Designing a minibinder for a Bacteroidales S9 peptidase domain

The target is a Bacteroidales protein containing a peptidase S9 prolyl oligopeptidase catalytic domain. The site is an exposed β-strand edge with its neighboring loops and helices.

Target sequence: MSSRPSFIVSVYPVVTMTDETIVHNRSRTALLGRHRKDTSLRRKLSMELDIPSDMPPVFLVNCLDDPTVDYRNSVVMDYALTESGIPHKYIQFPTGGHGFGASSPQADWFPLFLDWFESLTASGSGE

Starting binder, 64 residues: MTLADYLQRGRDRVAEYDPEDILSAVYEIWPPGDDFRVVLVITSEKTIEEVEFDPSRPGGERLN

Computed backbone of the complex, before any changes:
């Protein structure tokens, strides 16, 4: 029935378009194009500044040592989800880099997600 | 196939990218009625790829 997902896994996201100390400049240029210096548009497209109230539960993961997308993008997202009352879990690995796939033992989020997913769907607590 | 199996197929798809080209990977998950549905959205600087996995598409099917 619902067209929107029930759960989201967000891995190493680019989040802010406004914070000059952590923004991924190439992503901001790609997203905003000729409007890339428009401060109002930067704020509008910063995910951490506009969390939908009906956002489904989020599993958020990144690595502290990410050389591509500053880890603090996930930190500000975690804060915004908390302030917006969205159920979520944030896992930050000390190493693992960026773009990691199936064979990334330093950043193996898979078992942690499955544990969290099961905790949300377990019928034993839903009396 | 389990949810874990579909998510693993998604991570295999992510691994086909050069890590420097990926900006984000987002998995959208619908719980089972009769089956799971998982959509993986991979954002790069040039493209957004959407791949759907479910019992009829265990290897994934590009939506866009």
């Amino acid at each position: 029935m619902s067209s929107r997902p029930s759960f989201i896994v967000s891995v190493y996201p680019v989040v802010t378009m406004t914070d000059e100390t952590i923004v991924h400049n190439r992503s901001r240029t790609a997203l905003l194009g000729r409007h890339r210096k428009d401060t109002s548009l930067r704020r509008k497209l910063s995910m951490e500044l506009d969390i939908p109230s009906d956002m489904p539960p989020v599993f958020l993961v990144n690595c502290l040592d990410d050389p591509t997308v500053d880890y603090r993008n996930s930190v500000v997202m975690d804060y915004a989800l908390t302030e917006s009352g969205i159920p979520h879990k944030y896992i930050q690995f000390p190493t693992g880099g960026h773009g990691f796939g199936a064979s990334s033992p330093q950043a193996d989020w898979f078992p942690l997600f499955l544990d969290w997913f099961e905790s949300l769907t377990a019928s034993g607590s839903g009396e | 196939m389990t949810l874990a199996d579909y998510l693993q197929r998604g991570r295999d798809r992510v691994a086909e990218y050069d890590p420097e080209d990926i900006l984000s990977a987002v998995y959208e998950i619908w719980p089972p009625g009769d089956d799971f549905r998982v959509v993986l959205v991979i954002t790069s600087e040039k493209t957004i790829e959407e791949v759907e996995f479910d019992p009829s598409r265990p290897g994934g099917e590009r939506l866009n």

All structures and binding effects here are computed estimates that only experiments could confirm. Mutations are always in the binder, and each mutant is compared with the working design, the best so far.

1. What follows from A25L/E45V/F53Y? Binder A25, in the first strand, pairs its backbone with target V11 and touches Y12. Loop residue E45 forms a salt bridge with target R26, while third-strand F53 has no lasting contact. Prediction: The mutant is far inferior by the score. L25 adds side-chain contact with target V11, but V45 only grazes R26. Losing that charge pair is a plausible cost, although binder D21 forms a replacement.

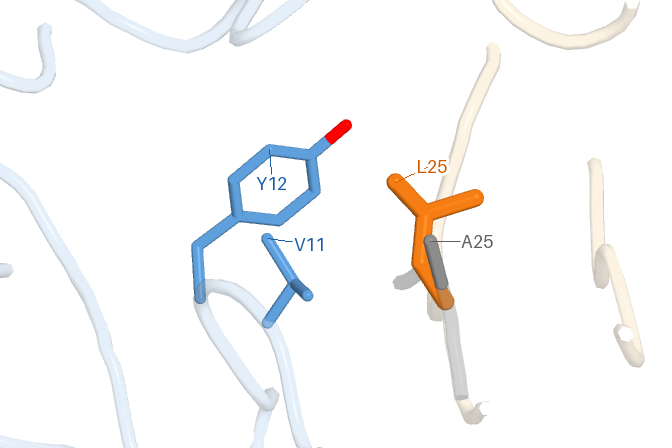
A25L beside target V11 and Y12, with the old side chain gray, the new one orange and target residues blue. Here and below, any dashes link polar atoms that lie close in one sampled model; the text goes by what most predictions agree on, which may be fewer bonds.

2. How does A4L/P19T/E45D compare? In the binder, helix residue A4 grazes target F110 and L114, loop residue P19 grazes target H98 and G99, and E45 pairs with target R26. Prediction: It underperforms in silico. L4 settles against target F110 and L114, and T19 against H98 and F100. D45 keeps the salt bridge but no longer lies against the arginine, so reach may matter as well as charge.

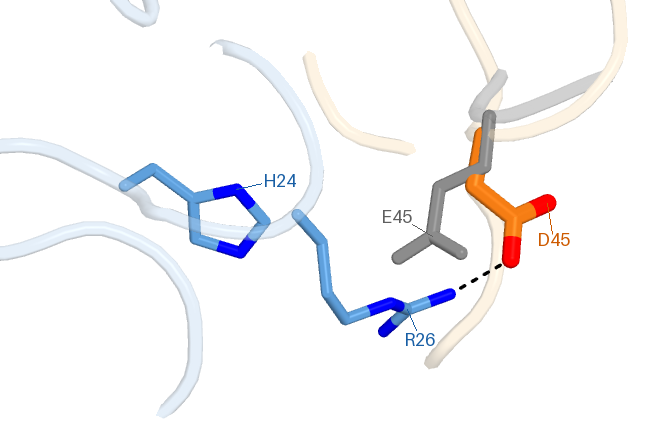
E45D with target H24 and R26.

3. What does L23R/Y27F/E45Q do? On the binder's first strand, L23 touches target S27, and Y27 pairs with target V9 while contacting V11 and W109. E45 holds the salt bridge. Prediction: This is a much poorer predicted binder. F27 keeps the pairing and trades target V11 for F100, but R23 and Q45 make only glancing contacts. Losing both a nonpolar anchor and the charge opposite target R26 probably contributes.

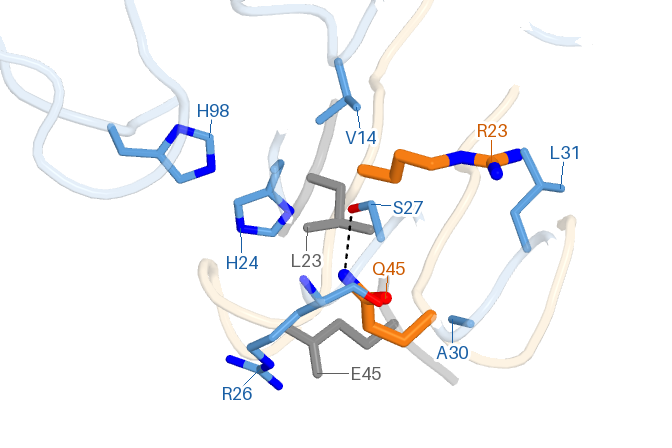
L23R and E45Q among target V14, H24, R26, S27 and A30.

4. How does A25L/E28L/P31Q fare? All lie in the binder's first strand, with A25 against target V11 and Y12, E28 against target P5, and P31 against target S6. Prediction: The mutant is superior by the score and becomes the working design. L25 covers target V11, Y12 and G101, L28 adds I8, and Q31 makes a backbone hydrogen bond to S6. The leucines plausibly bury more nonpolar surface, and replacing proline frees a backbone NH. Credit cannot be divided, but A25L now looks an unlikely culprit in mutant 1.

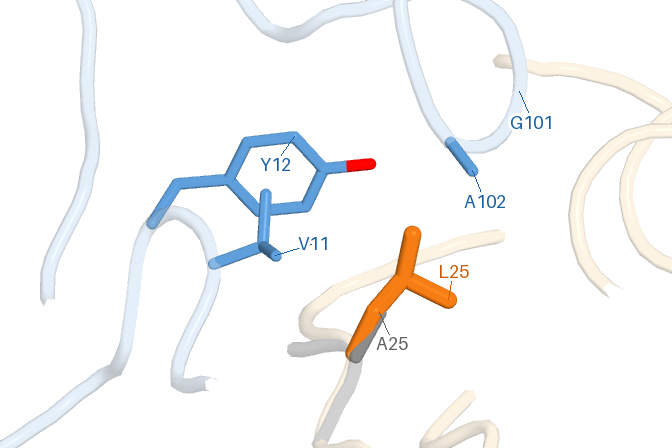
A25L with target V11, Y12, G101 and A102.

5. What about V14I/L25A/E45K? Binder V14, in the helix, brushes target G101 and A102. L25 covers target V11, Y12 and G101, and E45 pairs with target R26. Prediction: Predicted affinity is lower. I14 only skims target Y12, A25 gives up side-chain contact with V11 and G101, and K45 brings positive charge close to R26. Thinner packing and repulsion are both likely costs.

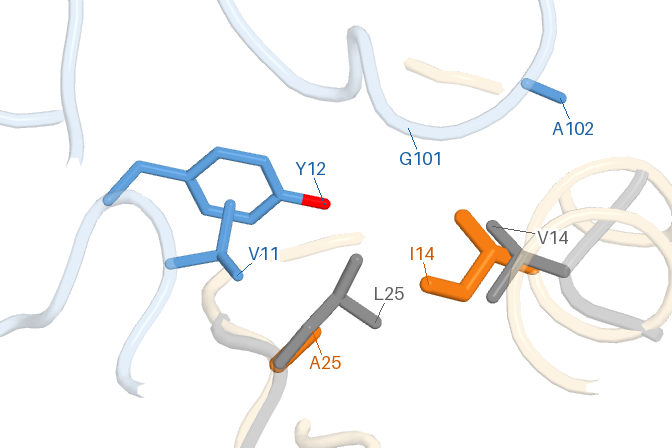
L25A and V14I near target V11, Y12, G101 and A102.

6. What is the effect of E20D/P55V/G60S? All three are binder loop residues without lasting target contact. Prediction: The mutant outperforms in silico and is carried forward. The new residues also stay off the target. Elsewhere, binder L23 reaches target V69, I48 meets target R26, and E45 adds a backbone hydrogen bond to that arginine. Altered loop shape may be responsible, but no direct contact explains the gain.

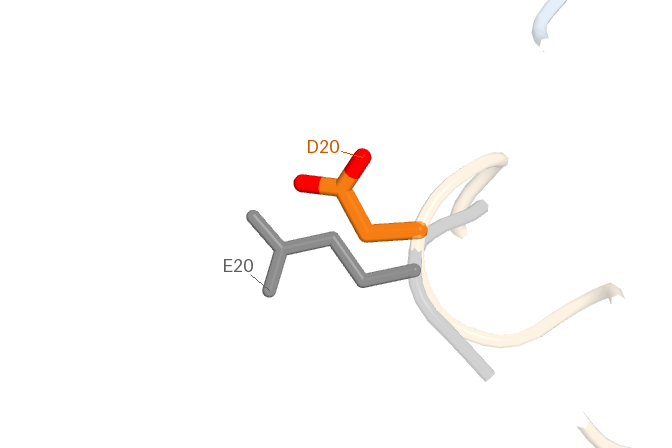
E20D, with no target residue close enough to draw.

7. How does I22H/L23I/V26Y compare? Binder loop residue I22 and first-strand L23 both make backbone hydrogen bonds to target H98, and L23 nestles against target V14, H24 and V69. V26, further along the strand, grazes target I8 and V9. Prediction: Predicted affinity is far lower. H22 hydrogen-bonds to target Y12 and Y26 reaches S10 and P13, but I23 keeps only H24 of its packing partners. Binder I48 also leaves target R26. Isoleucine's early branch may fit poorly here, or the tyrosine may displace the strand.

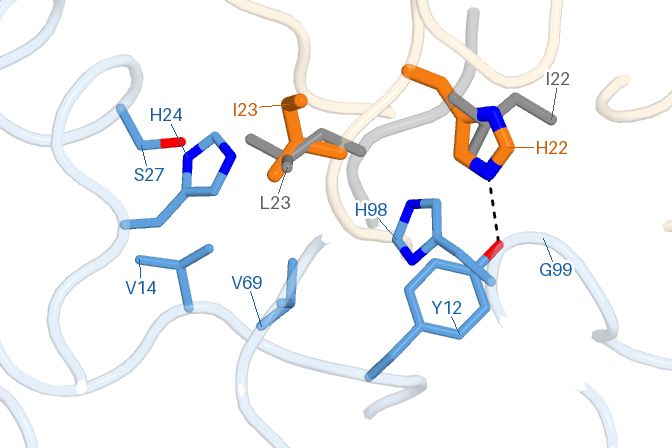
L23I and I22H with target Y12, V14, H24, V69 and H98.

8. What follows from S24Y/L25F/E45H? First-strand binder residues S24 and L25 touch target Y12, with L25 also on V11, while E45 pairs with target R26. Prediction: The mutant underperforms badly in silico. Y24 spreads over target Y12, P13 and V14, and F25 keeps leucine's partners. H45 touches target R26 without a salt bridge, and binder L23 loses target V14 and V69. Crowding by the rings and the missing acid could both matter.

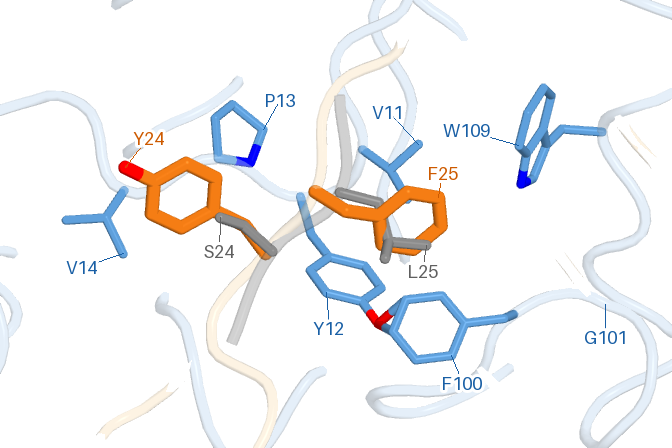
L25F and S24Y near target V11, Y12, P13 and V14.

9. What does L28V/Q31M/K46R do? In the binder's first strand, L28 rests on target P5 and I8, and Q31 hydrogen-bonds to target S6. Loop residue K46 makes a backbone hydrogen bond to target R26. Prediction: It is far inferior by the score. M31 keeps its bond and lies against target S6, F7, F117 and T121. However, the shorter V28 loses target I8, R46 disengages, and binder S24 and L25 slip off target Y12. The methionine's extra burial apparently cannot offset these losses.

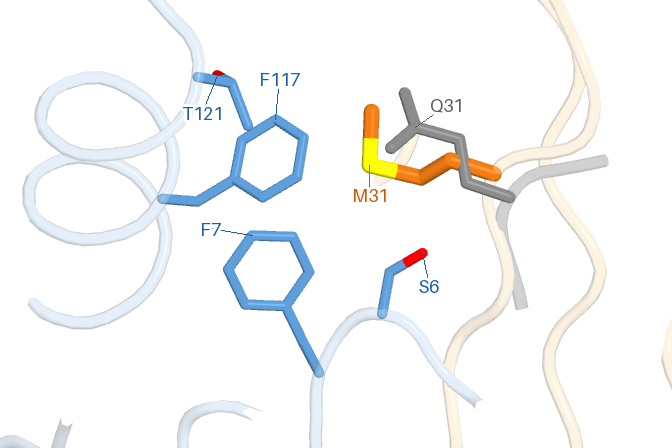
Q31M with target S6, F7, F117 and T121.

10. How does R11H/P32D/V41T fare? Binder R11, in the helix, touches target A102 and F110 and hydrogen-bonds to the A102 backbone. P32 and V41, in the first and second strands, have no lasting contact. Prediction: This is a better predicted binder and becomes the working design. H11 keeps the hydrogen bond and sits against target G101 and S103, while D32 and T41 stay clear. Binder P19 gains target G99, and I22 gains target Y12. A compact polar ring may suit this loop, though its contribution is not isolated.

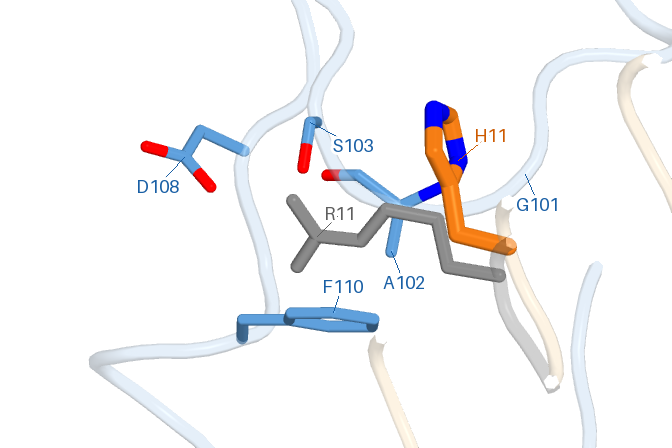
R11H with target G101, A102, S103, D108 and F110.

11. What about Q8L/L25I/K46E? Binder helix residue Q8 brushes target F110, strand residue L25 covers target V11 and Y12, and loop residue K46 grazes target R26. Prediction: Predicted affinity is much lower. L8 engages target F110 and I25 adds F100, but E46 finds no partner. Binder H11, V14 and P19 lose target S103, G101 and G99, respectively, suggesting that the new packing disturbs the fit along this loop.

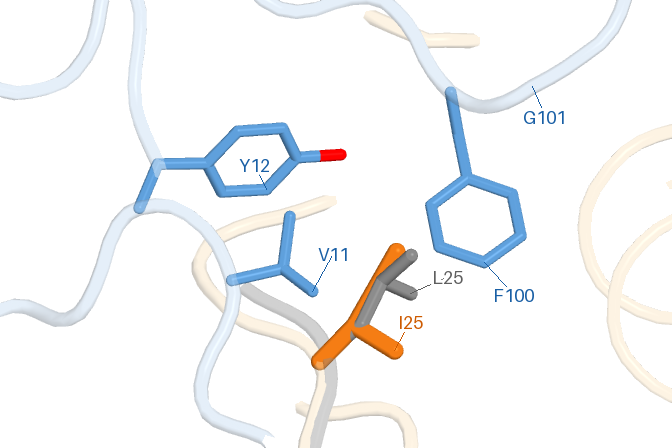
L25I with target V11, Y12, F100 and G101.

12. What is the effect of Q8P/H11S/I48S? In the binder helix, Q8 brushes target F110 and H11 engages G101, A102 and S103. Third-strand I48 lies against target R26, S27 and A30. Prediction: The mutant is a far poorer predicted binder. P8 still only brushes the target, both serines lose contact, and binder L23 lets go of target V14, H24 and H98. Serine is probably too short at either position, and proline may distort the helix.

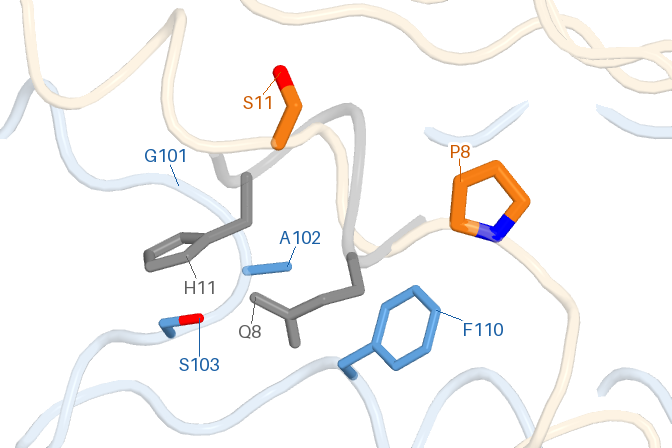
H11S and Q8P near target G101, A102, S103 and F110.

13. How does H11R/W30Y/I48G compare? Binder H11 engages the target loop at G101 to S103, and I48 the target helix at R26 to A30. First-strand W30 rests on target R4 and P5 and hydrogen-bonds to the backbone of S3 and R4. Prediction: It is inferior by the score. R11 forms a salt bridge with target D108, but Y30 packs without tryptophan's hydrogen bonds and G48 makes no lasting contact. Those losses probably outweigh the new charge pair.

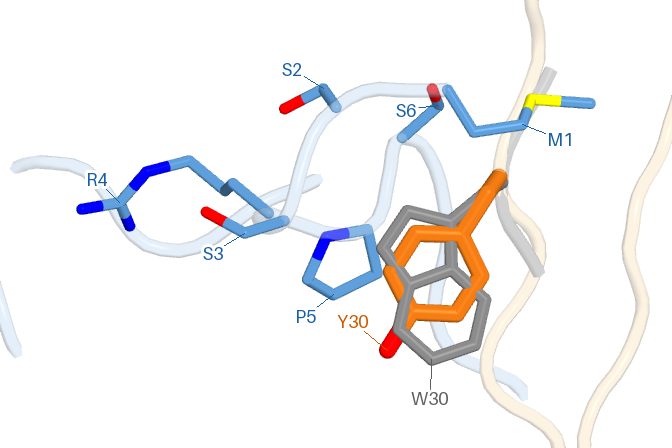
W30Y beside target S3, R4 and P5.

14. What follows from L7D/P19V/K46R? Binder helix residue L7 lies against target F110 and F113. In the binder's loops, P19 touches target G99 and K46 grazes target R26. Prediction: The mutant heavily underperforms in silico. D7 loses target F113, as does binder L3, while V19 makes only glancing contact and R46 disengages. Placing a charge against an aromatic patch is a likely penalty.

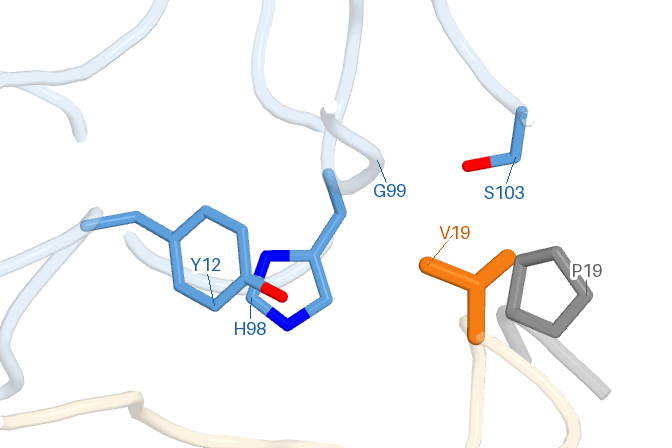
P19V with target Y12, H98, G99 and S103.

15. What does S24H/W30V/I48D do? On the binder's strands, S24 touches target Y12, W30 grips target S3 to P5, and I48 meets target R26, S27 and A30. Prediction: Predicted affinity is far lower. H24 shifts to target V14, V30 retains only P5, and D48 makes no lasting contact despite the nearby arginine. Position 48 seems to need nonpolar bulk, and valine cannot supply tryptophan's surface or hydrogen bonding.

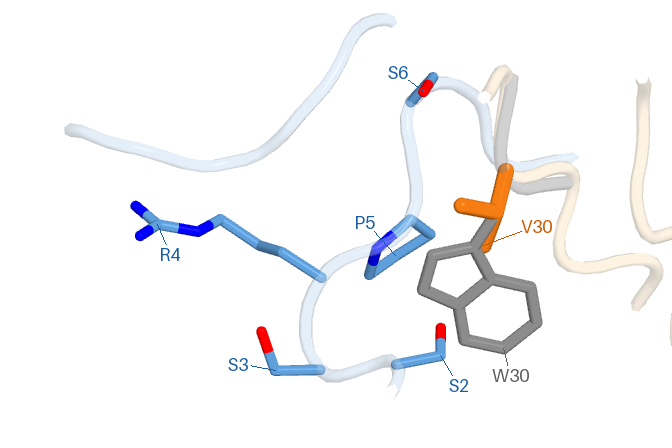
W30V beside target S3, R4, P5 and S6.

16. How does L28F/W30F/F36L fare? Binder L28 rests on target P5 and I8, W30 grips target S3 to P5, and second-strand F36 meets target F117. Prediction: It is much inferior by the score. F28 keeps leucine's partners, F30 packs but has no side-chain donor, and L36 only skims target F117. The lost hydrogen bonds and weakened aromatic contact are plausible causes.

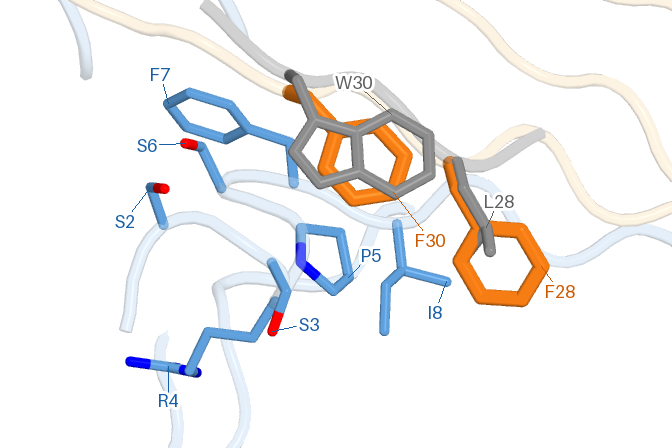
W30F and L28F with target S3, R4, P5 and I8.

The best design overall is mutant 10, which carries A25L/E28L/P31Q, E20D/P55V/G60S and R11H/P32D/V41T. It is a far better predicted binder than the start, with a confidently modelled interface.

Final sequence: MTLADYLQRGHDRVAEYDPDDILSLVYLIWQDGDDFRVVLTITSEKTIEEVEFDVSRPGSERLN

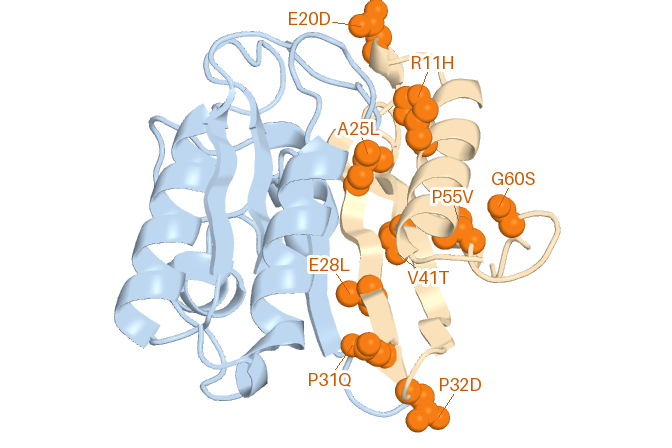
The whole final complex, with the target pale blue, the binder pale orange and side chains that differ from the start as orange spheres.

Because mutations came in groups, preferences at single positions are inferences. The predictions favor a binder strand that pairs with the target's edge through positions 25, 27, 29 and 31, with leucines at 25 and 28 covering target V11, Y12, P5 and I8. They favor tryptophan at 30 for its breadth and its hydrogen bonds to target S3 and R4, and leucine at 23 against target V14 and H24. Nonpolar binder residues L3, L7, I29 and F36 cover the patch formed by target F110, F113 and F117, while a compact donor, H11, meets the target loop around A102. Target R26 appears best served by glutamate at binder position 45, with nonpolar I48 alongside.

The predictions disfavor replacing E45, shrinking binder positions 30 or 48, putting charge at 7 or 23, and placing proline in the helix. They also argue against adding bulk at the expense of existing contacts, since several mutants that gain packing in one place lose it in another and score lower.